Minibinder design against dihydroneopterin triphosphate pyrophosphatase

A histidine on an accessible β-strand, with a tyrosine and a phenylalanine nearby on either side, marked the centre of the site on the target, dihydroneopterin triphosphate pyrophosphatase from Chitinibacteraceae. All structures here were modelled, so every effect on binding is a prediction and not a measurement.

Target sequence: MRRPLSVHVFLVCQHEQQLQYLILHRKPRPELDLPAFHQGVSGALEHGEQFADAALREVREETGYALDEVWPTGYAHAFAIKPQWRAHYGPGPQQVEEHVFVGDVTGRGNPVLSEEHGAWQWLTLQQALSLLDYGHVRECLLQADQFLSTQRVPTA

Starting minibinder, 90 residues: MKIKALFYDRGLDIPELKEAKRKGEEAYREKGLSFEELRDFTNEEFSKVAEKLGLDVTTPWNPDRGELFFFIRNENDELIYLLYVKFVVV

This is the structural model for those sequences.
Amino acid sequence: MRRPLSVHVFLVCQHEQQLQYLILHRKPRPELDLPAFHQGVSGALEHGEQFADAALREVREETGYALDEVWPTGYAHAFAIKPQWRAHYGPGPQQVEEHVFVGDVTGRGNPVLSEEHGAWQWLTLQQALSLLDYGHVRECLLQADQFLSTQRVPTA
Amino acid sequence: MKIKALFYDRGLDIPELKEAKRKGEEAYREKGLSFEELRDFTNEEFSKVAEKLGLDVTTPWNPDRGELFFFIRNENDELIYLLYVKFVVV
């Protein structure tokens, strides 16, 4: 059973004094009624994982980056489990709780994608906001950007 | 020091959504709900209304900032109503 707990990680790279975000193009999943769409790194917690552990694992699995840490933004959200997802979550949970993280990949080169994604782009905040398909994902990115502007993630 | 929750809303004046907000305010005032208790109670109220009206609810929070959000969207992913709750020291 898929756990009703997930992470969304926005990876950033400092390039010429401007932050760029890694945006992935997720291949469609017709069996779940999911079209192709854009997002950061996202995935459910495995059994026994804490949120930060899941964030590091998902980053490694989806992009090949082996980071020592990711930073929680403090921002989380809950959204309803759609009927077509029910078989994956079972009958109990009604919502997914997703926590937003940031990871810094400055100086680590480009990602090596897993098979679930067809493409990647390094984009400024405004470019990423234009590309993201869903309002709730755009809100997650805005909160990640606000975190960076107020908490300052150290760069190498 | 005393902690107080302040409620701010905007968007379409839909009676059922206003009632969900009012129930959250009343529960907070009468029961002294914590941050998580208020989040869960009010999320349930908006979720019931959203299911009835065919709307989508997303409930963000950031406890470090004392912030709760209830975003209500229609079938076209348009934000039609927002409740923002801020916990402050008074």
């Amino acid at each position: 059973m898929r756990r009703p707990l997930s992470v969304h990680v926005f990876l950033v790279c400092q390039h010429e004094q401007q932050l760029q975000y890694l945006i992935l193009h997720r291949k469609p999943r017709p069996e779940l009624d999911l079209p192709a769409f854009h997002q950061g790194v996202s995935g459910a917690l495995e059994h026994g994982e804490q949120f930060a552990d899941a964030a590091l694992r998902e980053v490694r699995e989806e992009t090949g980056y082996a980071l020592d840490e990711v930073w929680p933004t403090g921002y989380a959200h809950a959204f309803a489990i759609k009927p077509q997802w029910r078989a994956h979550y079972g009958p109990g949970p009604q919502q997914v709780e997703e926590h937003v993280f940031v990871g810094d990949v400055t100086g680590r080169g480009n990602p090596v994608l897993s098979e679930e994604h067809g493409a990647w782009q390094w984009l400024t905040l405004q470019q990423a906001l234009s590309l993201l398909d869903y309002g709730h994902v755009r809100e997650c990115l805005l909160q990640a950007d606000q975190f960076l502007s107020t908490q300052r993630v150290p760069t190498a | 020091m005393k902690i107080k929750a302040l409620f701010y809303d905007r968007g379409l004046d839909i009676p059922e959504l206003k009632e969900a907000k009012r129930k959250g305010e009343e529960a907070y005032r009468e029961k002294g709900l914590s941050f998580e208790e208020l989040r869960d109670f009010t999320n349930e109220e908006f979720s019931k209304v959203a299911e009835k009206l065919g709307l989508d609810v997303t409930t963000p929070w950031n406890p470090d900032r004392g912030e709760l959000f209830f975003f209500i969207r229609n079938e076209n992913d348009e934000l039609i109503y927002l409740l923002y709750v801020k916990f402050v020291v008074v």

The binder's second strand paired with that target strand, with backbone hydrogen bonds from binder Thr59 to target Ala78 and from binder Trp61 to target Ala76. Its third strand lay against a target helix at Gly135 and Glu139. In each trial, a script made one swap in the running best, which at first was the starting design.

Trial 1. M1P was predicted to be deleterious. Met1, at the binder's N-terminus, had no persistent contact with the target, yet the proline variant could not be placed reliably on the site. The contacts did not explain the loss, and methionine stayed.

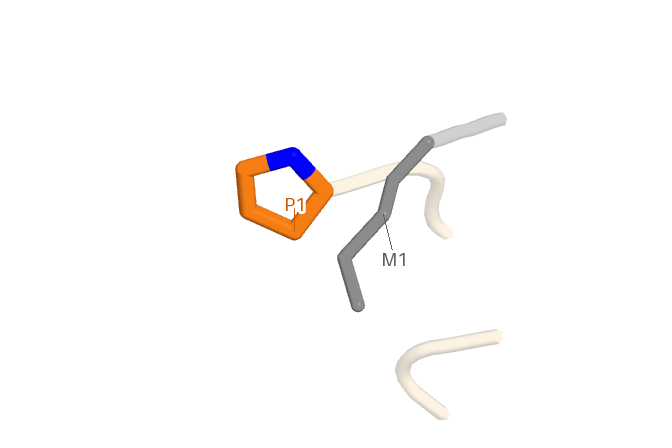
M1P, with the old side chain in gray and the new one in orange; target residues, blue in close-ups, are too distant to appear here. Here and below, any dashes link polar atoms that lie close in one sampled model; some don't hold up in repeat predictions, and the text doesn't count them.

Trial 2. R73E gave a predicted loss. Arg73, on the binder's third strand, had rested against target Gly135, and the glutamate variant had no dependable binding position. Reversing the charge close to target Glu139 may have introduced repulsion.

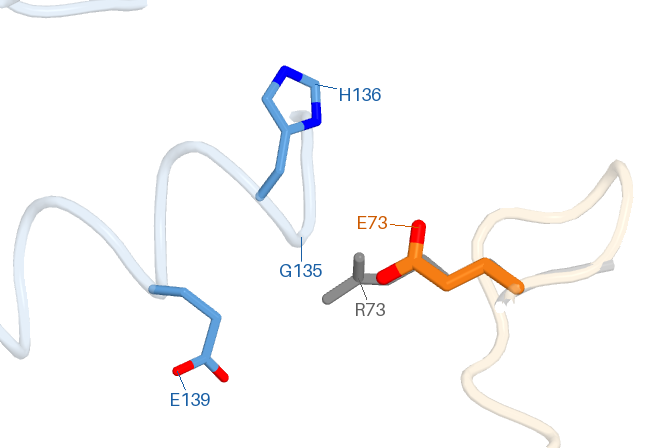
R73E overlaid on the earlier pose, with target Gly135, His136 and Glu139.

Trial 3. With D77N, predicted affinity decreased. Binder loop residue Asp77 had hydrogen-bonded to the backbone of target Gly135, whereas the variant's placement was uncertain. Asparagine has a similar shape but no charge, so the negative charge may have mattered here, at the start of a target helix.

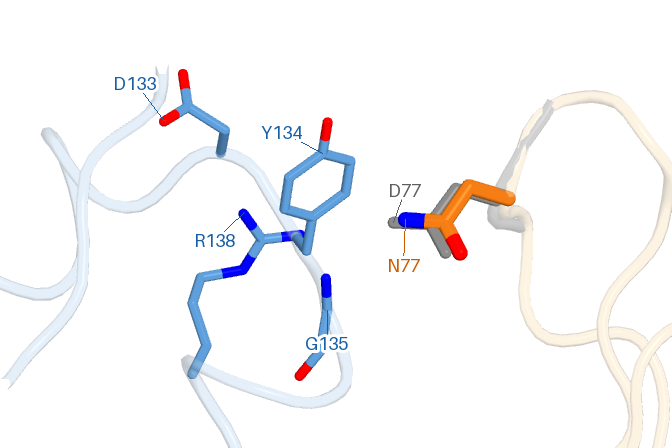
D77N overlaid on the earlier pose, with target Asp133, Tyr134, Gly135 and Arg138.

Trial 4. R73Y was predicted to be neutral. Tyrosine kept arginine's contact with target Gly135 and added a hydrogen bond to the backbone of target His136, while binder Asn62 gained contact with target Tyr75. A positive charge at position 73 therefore seemed dispensable, although a negative one had been unfavourable. The starting design remained the running best.

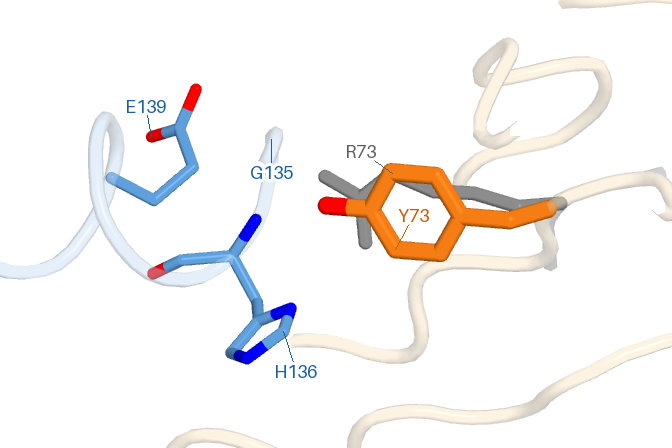
R73Y beside target Gly135, His136 and Glu139.

Trial 5. The predicted effect of P63S was negative. Pro63, in the loop after the binder's second strand, had only grazed target Gly74, and the serine variant gave no trustworthy complex. Proline may have served more to hold the loop's shape than to touch the target.

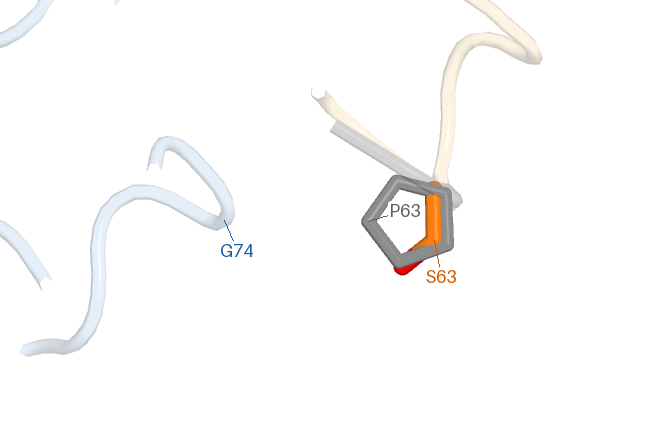
P63S beside target Gly74.

Trial 6. The W61F variant was predicted to bind worse. Besides its backbone bond, binder Trp61 had lain against target Ala76, His77, Ala78 and Glu97. No clear binding arrangement emerged with phenylalanine, whose smaller ring probably could not cover this surface as fully.

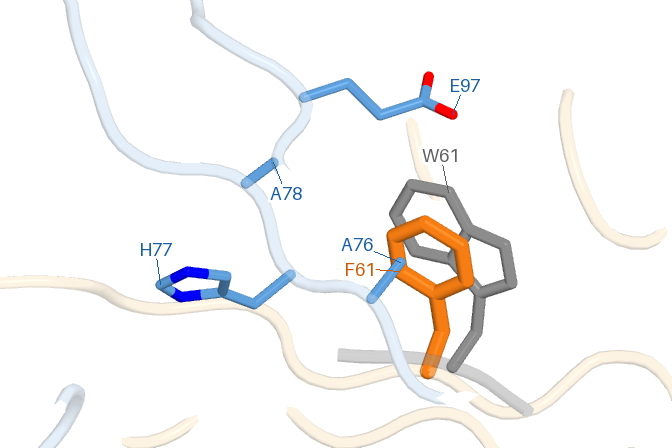
W61F with target Ala76, His77, Ala78 and Glu97.

Trial 7. T59N was predicted to be deleterious. Binder Thr59 had paired with target Ala78 through its backbone, and the variant's position was unresolved. Asparagine offers the same backbone groups, so the loss may reflect its weaker preference for β-strands.

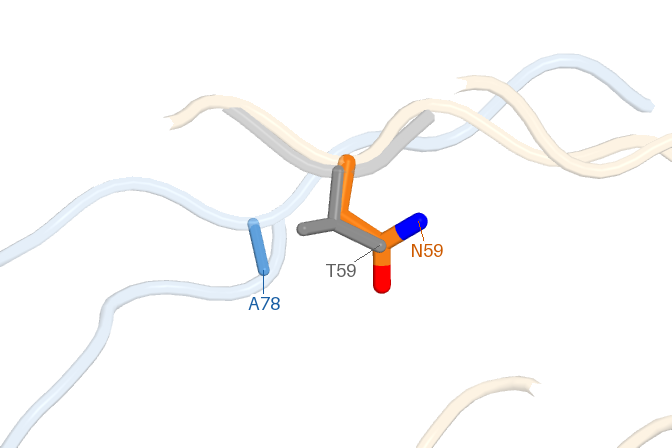
T59N overlaid on the earlier pose, with target Ala78.

Trial 8. T58V gave a predicted gain. On the binder's second strand, valine kept threonine's contact with target His77 and also reached target His136, and binder Asn62 picked up target Tyr75. Exchanging a hydroxyl for a methyl preserved the branched shape and probably suited packing against the histidine rings. This variant became the running best.

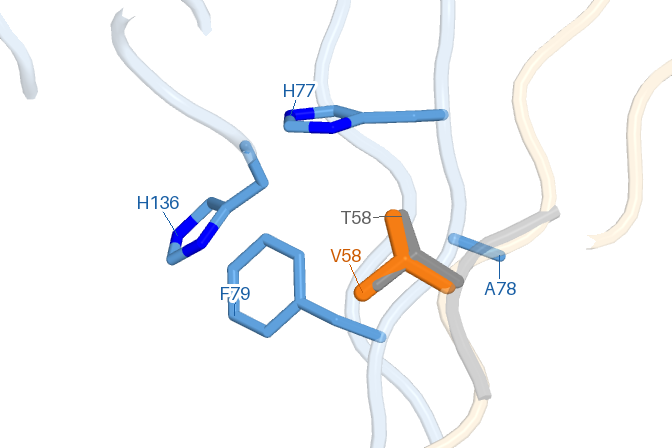
T58V with target His77, Ala78, Phe79 and His136.

Trial 9. R65Y brought a large predicted loss. Arg65, in a binder loop, had only brushed target Gln146, and the tyrosine variant could not be positioned with confidence. So light a contact did not account for the size of the effect, though a rigid ring may have fitted the loop poorly.

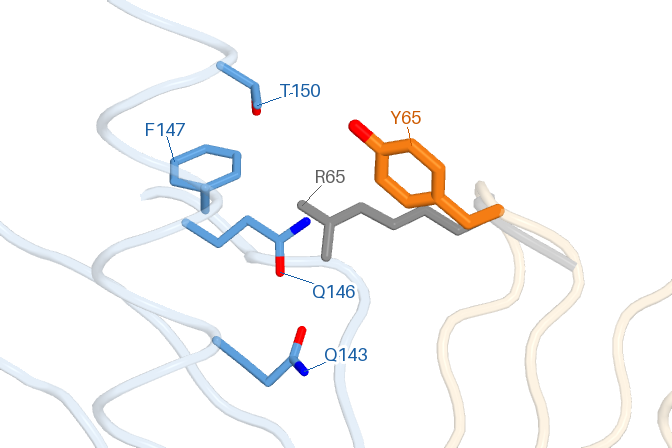
R65Y overlaid on the earlier pose, with target Gln143, Gln146, Phe147 and Thr150.

Trial 10. With N62Y, predicted affinity decreased sharply. Asn62, at the end of the binder's second strand, had nestled against target Gly74 and Tyr75, whereas the variant had no well-defined pose. Tyrosine was probably too bulky for a spot so close to the target's backbone.

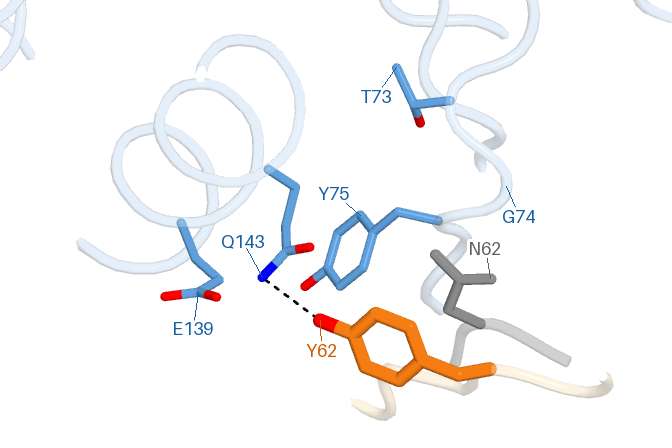
N62Y with target Thr73, Gly74, Tyr75, Glu139 and Gln143.

Trial 11. N43Q was predicted to be strongly deleterious. Asn43, on the binder's second helix, had hydrogen-bonded to target Gln95, and the glutamine complex was too uncertain to interpret. Both side chains carry an amide, so the extra length may have fitted poorly, either at the interface or within the binder.

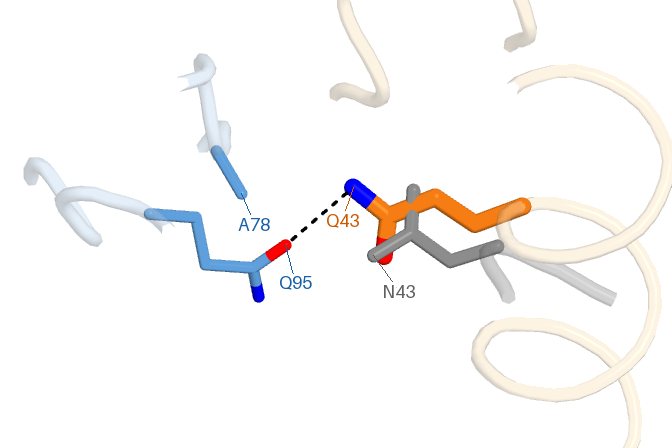
N43Q with target Ala78 and Gln95.

Trial 12. The W61I variant was predicted to bind far worse. Tryptophan had spanned target Ala76 to Ala78 and Glu97, while isoleucine left the binder without a reliable placement. Together with the phenylalanine result, this suggested that hydrophobicity alone was insufficient and that the broad indole ring mattered.

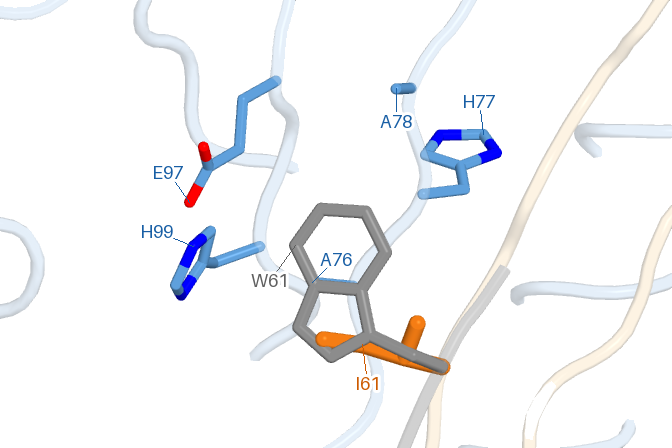
W61I overlaid on the earlier pose, with target Ala76, His77, Ala78, Glu97 and His99.

Trial 13. V57L brought a large predicted gain. Val57, on the binder's second strand, had lightly touched target Ala78, Phe79 and Ala80, and leucine did the same while just reaching target Gln95. Its longer side chain may have improved the fit, but these faint contacts hardly explained so large a change. Leu57 joined Val58 in the running best.

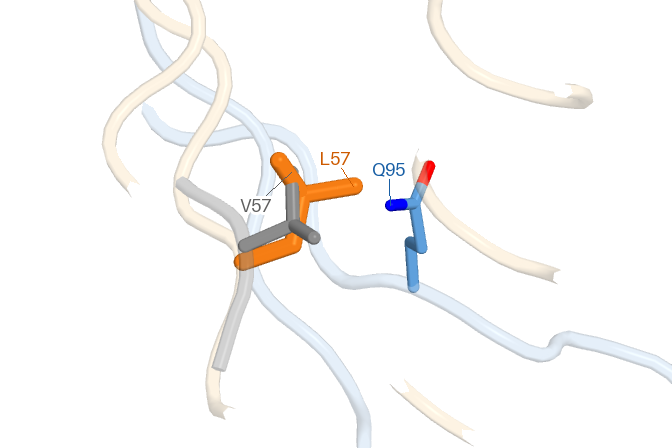
V57L beside target Gln95.

Trial 14. The predicted effect of P60K was strongly negative. Pro60, in the middle of the binder's pairing strand, had sat against target Tyr75 and His77, and no credible complex emerged with lysine. A long, charged side chain probably lacked room there.

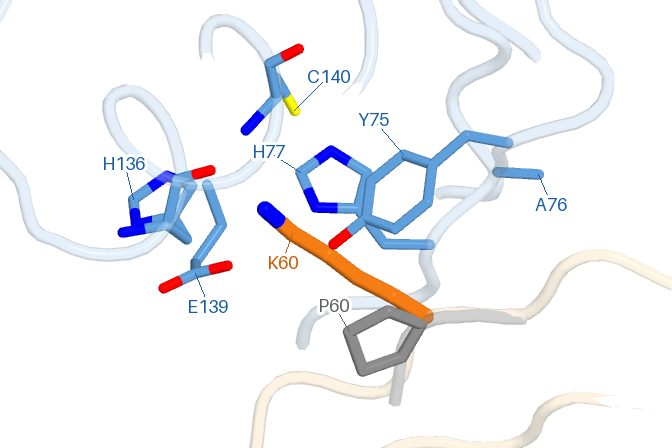
P60K overlaid on the earlier pose, with target Tyr75, Ala76, His77, His136, Glu139 and Cys140.

Trial 15. L57I gave a predicted loss. Isoleucine retained the glancing contacts with target Ala78, Phe79 and Ala80 but no longer reached Gln95. Like valine, it branches next to the backbone, which suggested that leucine's more distant branch point suited this position. Leu57 stayed.

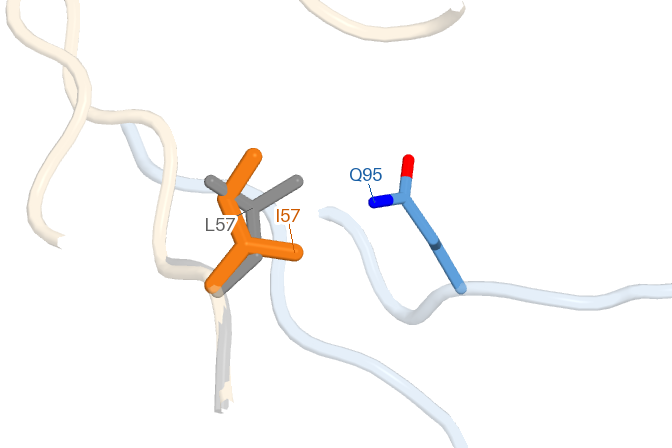
L57I beside target Gln95.

Trial 16. R65H was predicted to be strongly deleterious. Arginine had made only marginal contact with target Gln146, and the histidine variant's placement was unreliable. With tyrosine also disfavoured, this binder loop appeared to prefer a flexible, positively charged side chain to a ring, although the contacts did not establish why.

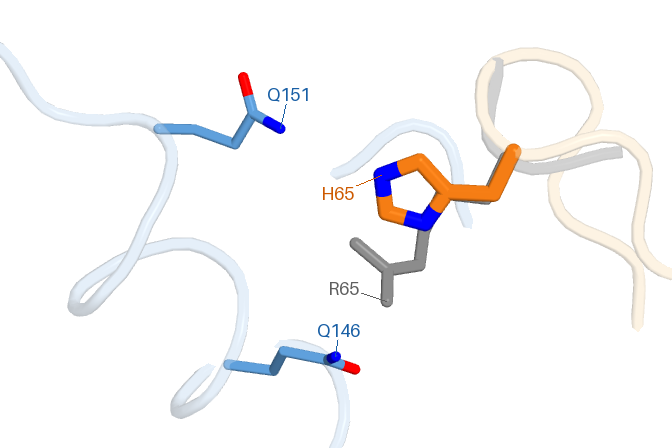
R65H overlaid on the earlier pose, with target Gln146 and Gln151.

Trial 17. With P60G, predicted affinity increased greatly. Proline had pressed against target Tyr75 and His77, whereas glycine only skimmed these and Ala76. Elsewhere, binder Asn62 and Glu67 gained hydrogen bonds to target Gln143, and binder Phe69 settled against target Tyr75. Binder Asn43 lost its hydrogen bond to target Gln95, and binder Arg73 and Asp77 lost their respective packing and hydrogen bond at target Gly135. Removing the rigid ring may have let the binder reseat itself in a space too tight for lysine. The swap was kept.

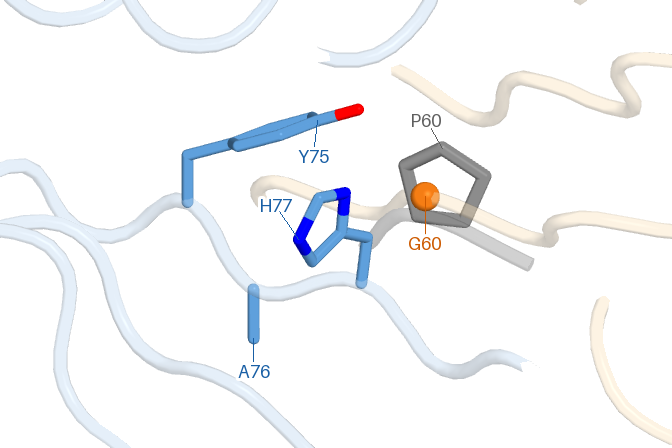
P60G with target Tyr75, Ala76 and His77.

The overall best design carried V57L, T58V and P60G. It was predicted to bind far better than the starting design, and its interface was modelled with confidence.

Final sequence: MKIKALFYDRGLDIPELKEAKRKGEEAYREKGLSFEELRDFTNEEFSKVAEKLGLDLVTGWNPDRGELFFFIRNENDELIYLLYVKFVVV

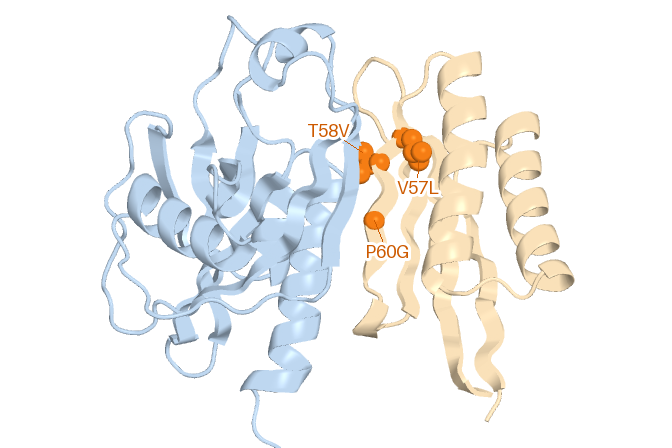
The final complex, with the target in pale blue, the binder in pale orange and the side chains that differ from the start as orange spheres.

For this target, the predictions favoured a binder strand that paired with target Ala76 and Ala78, with a strand-forming threonine at position 59 and a broad tryptophan at 61. Along that binder strand they preferred leucine at 57, glycine at 60 and a small nonpolar valine at 58, which finally lay against target His77, Phe79 and His136. A compact, polar asparagine at 62 fitted against target Gly74 and Tyr75 and hydrogen-bonded to target Thr73 and Gln143.

Around this core, the predictions favoured binder Arg65, which ended hydrogen-bonded to target Gln146, and binder Asp77, which ended in a salt bridge with target Lys82. Binder position 73 accepted arginine or tyrosine. Binder Glu67, Phe69 and Phe71 supplied polar and aromatic contacts along the target helix but were never varied.

In the binder, the predictions argued against smaller hydrophobic residues at 61, valine or isoleucine at 57, lysine at 60, tyrosine at 62, aromatic rings at 65 and a negative charge at 73. They also disfavoured asparagine at 59 or 77, glutamine at 43, serine at 63 and proline at the N-terminus, so neither a conservative swap nor a peripheral position could be assumed harmless.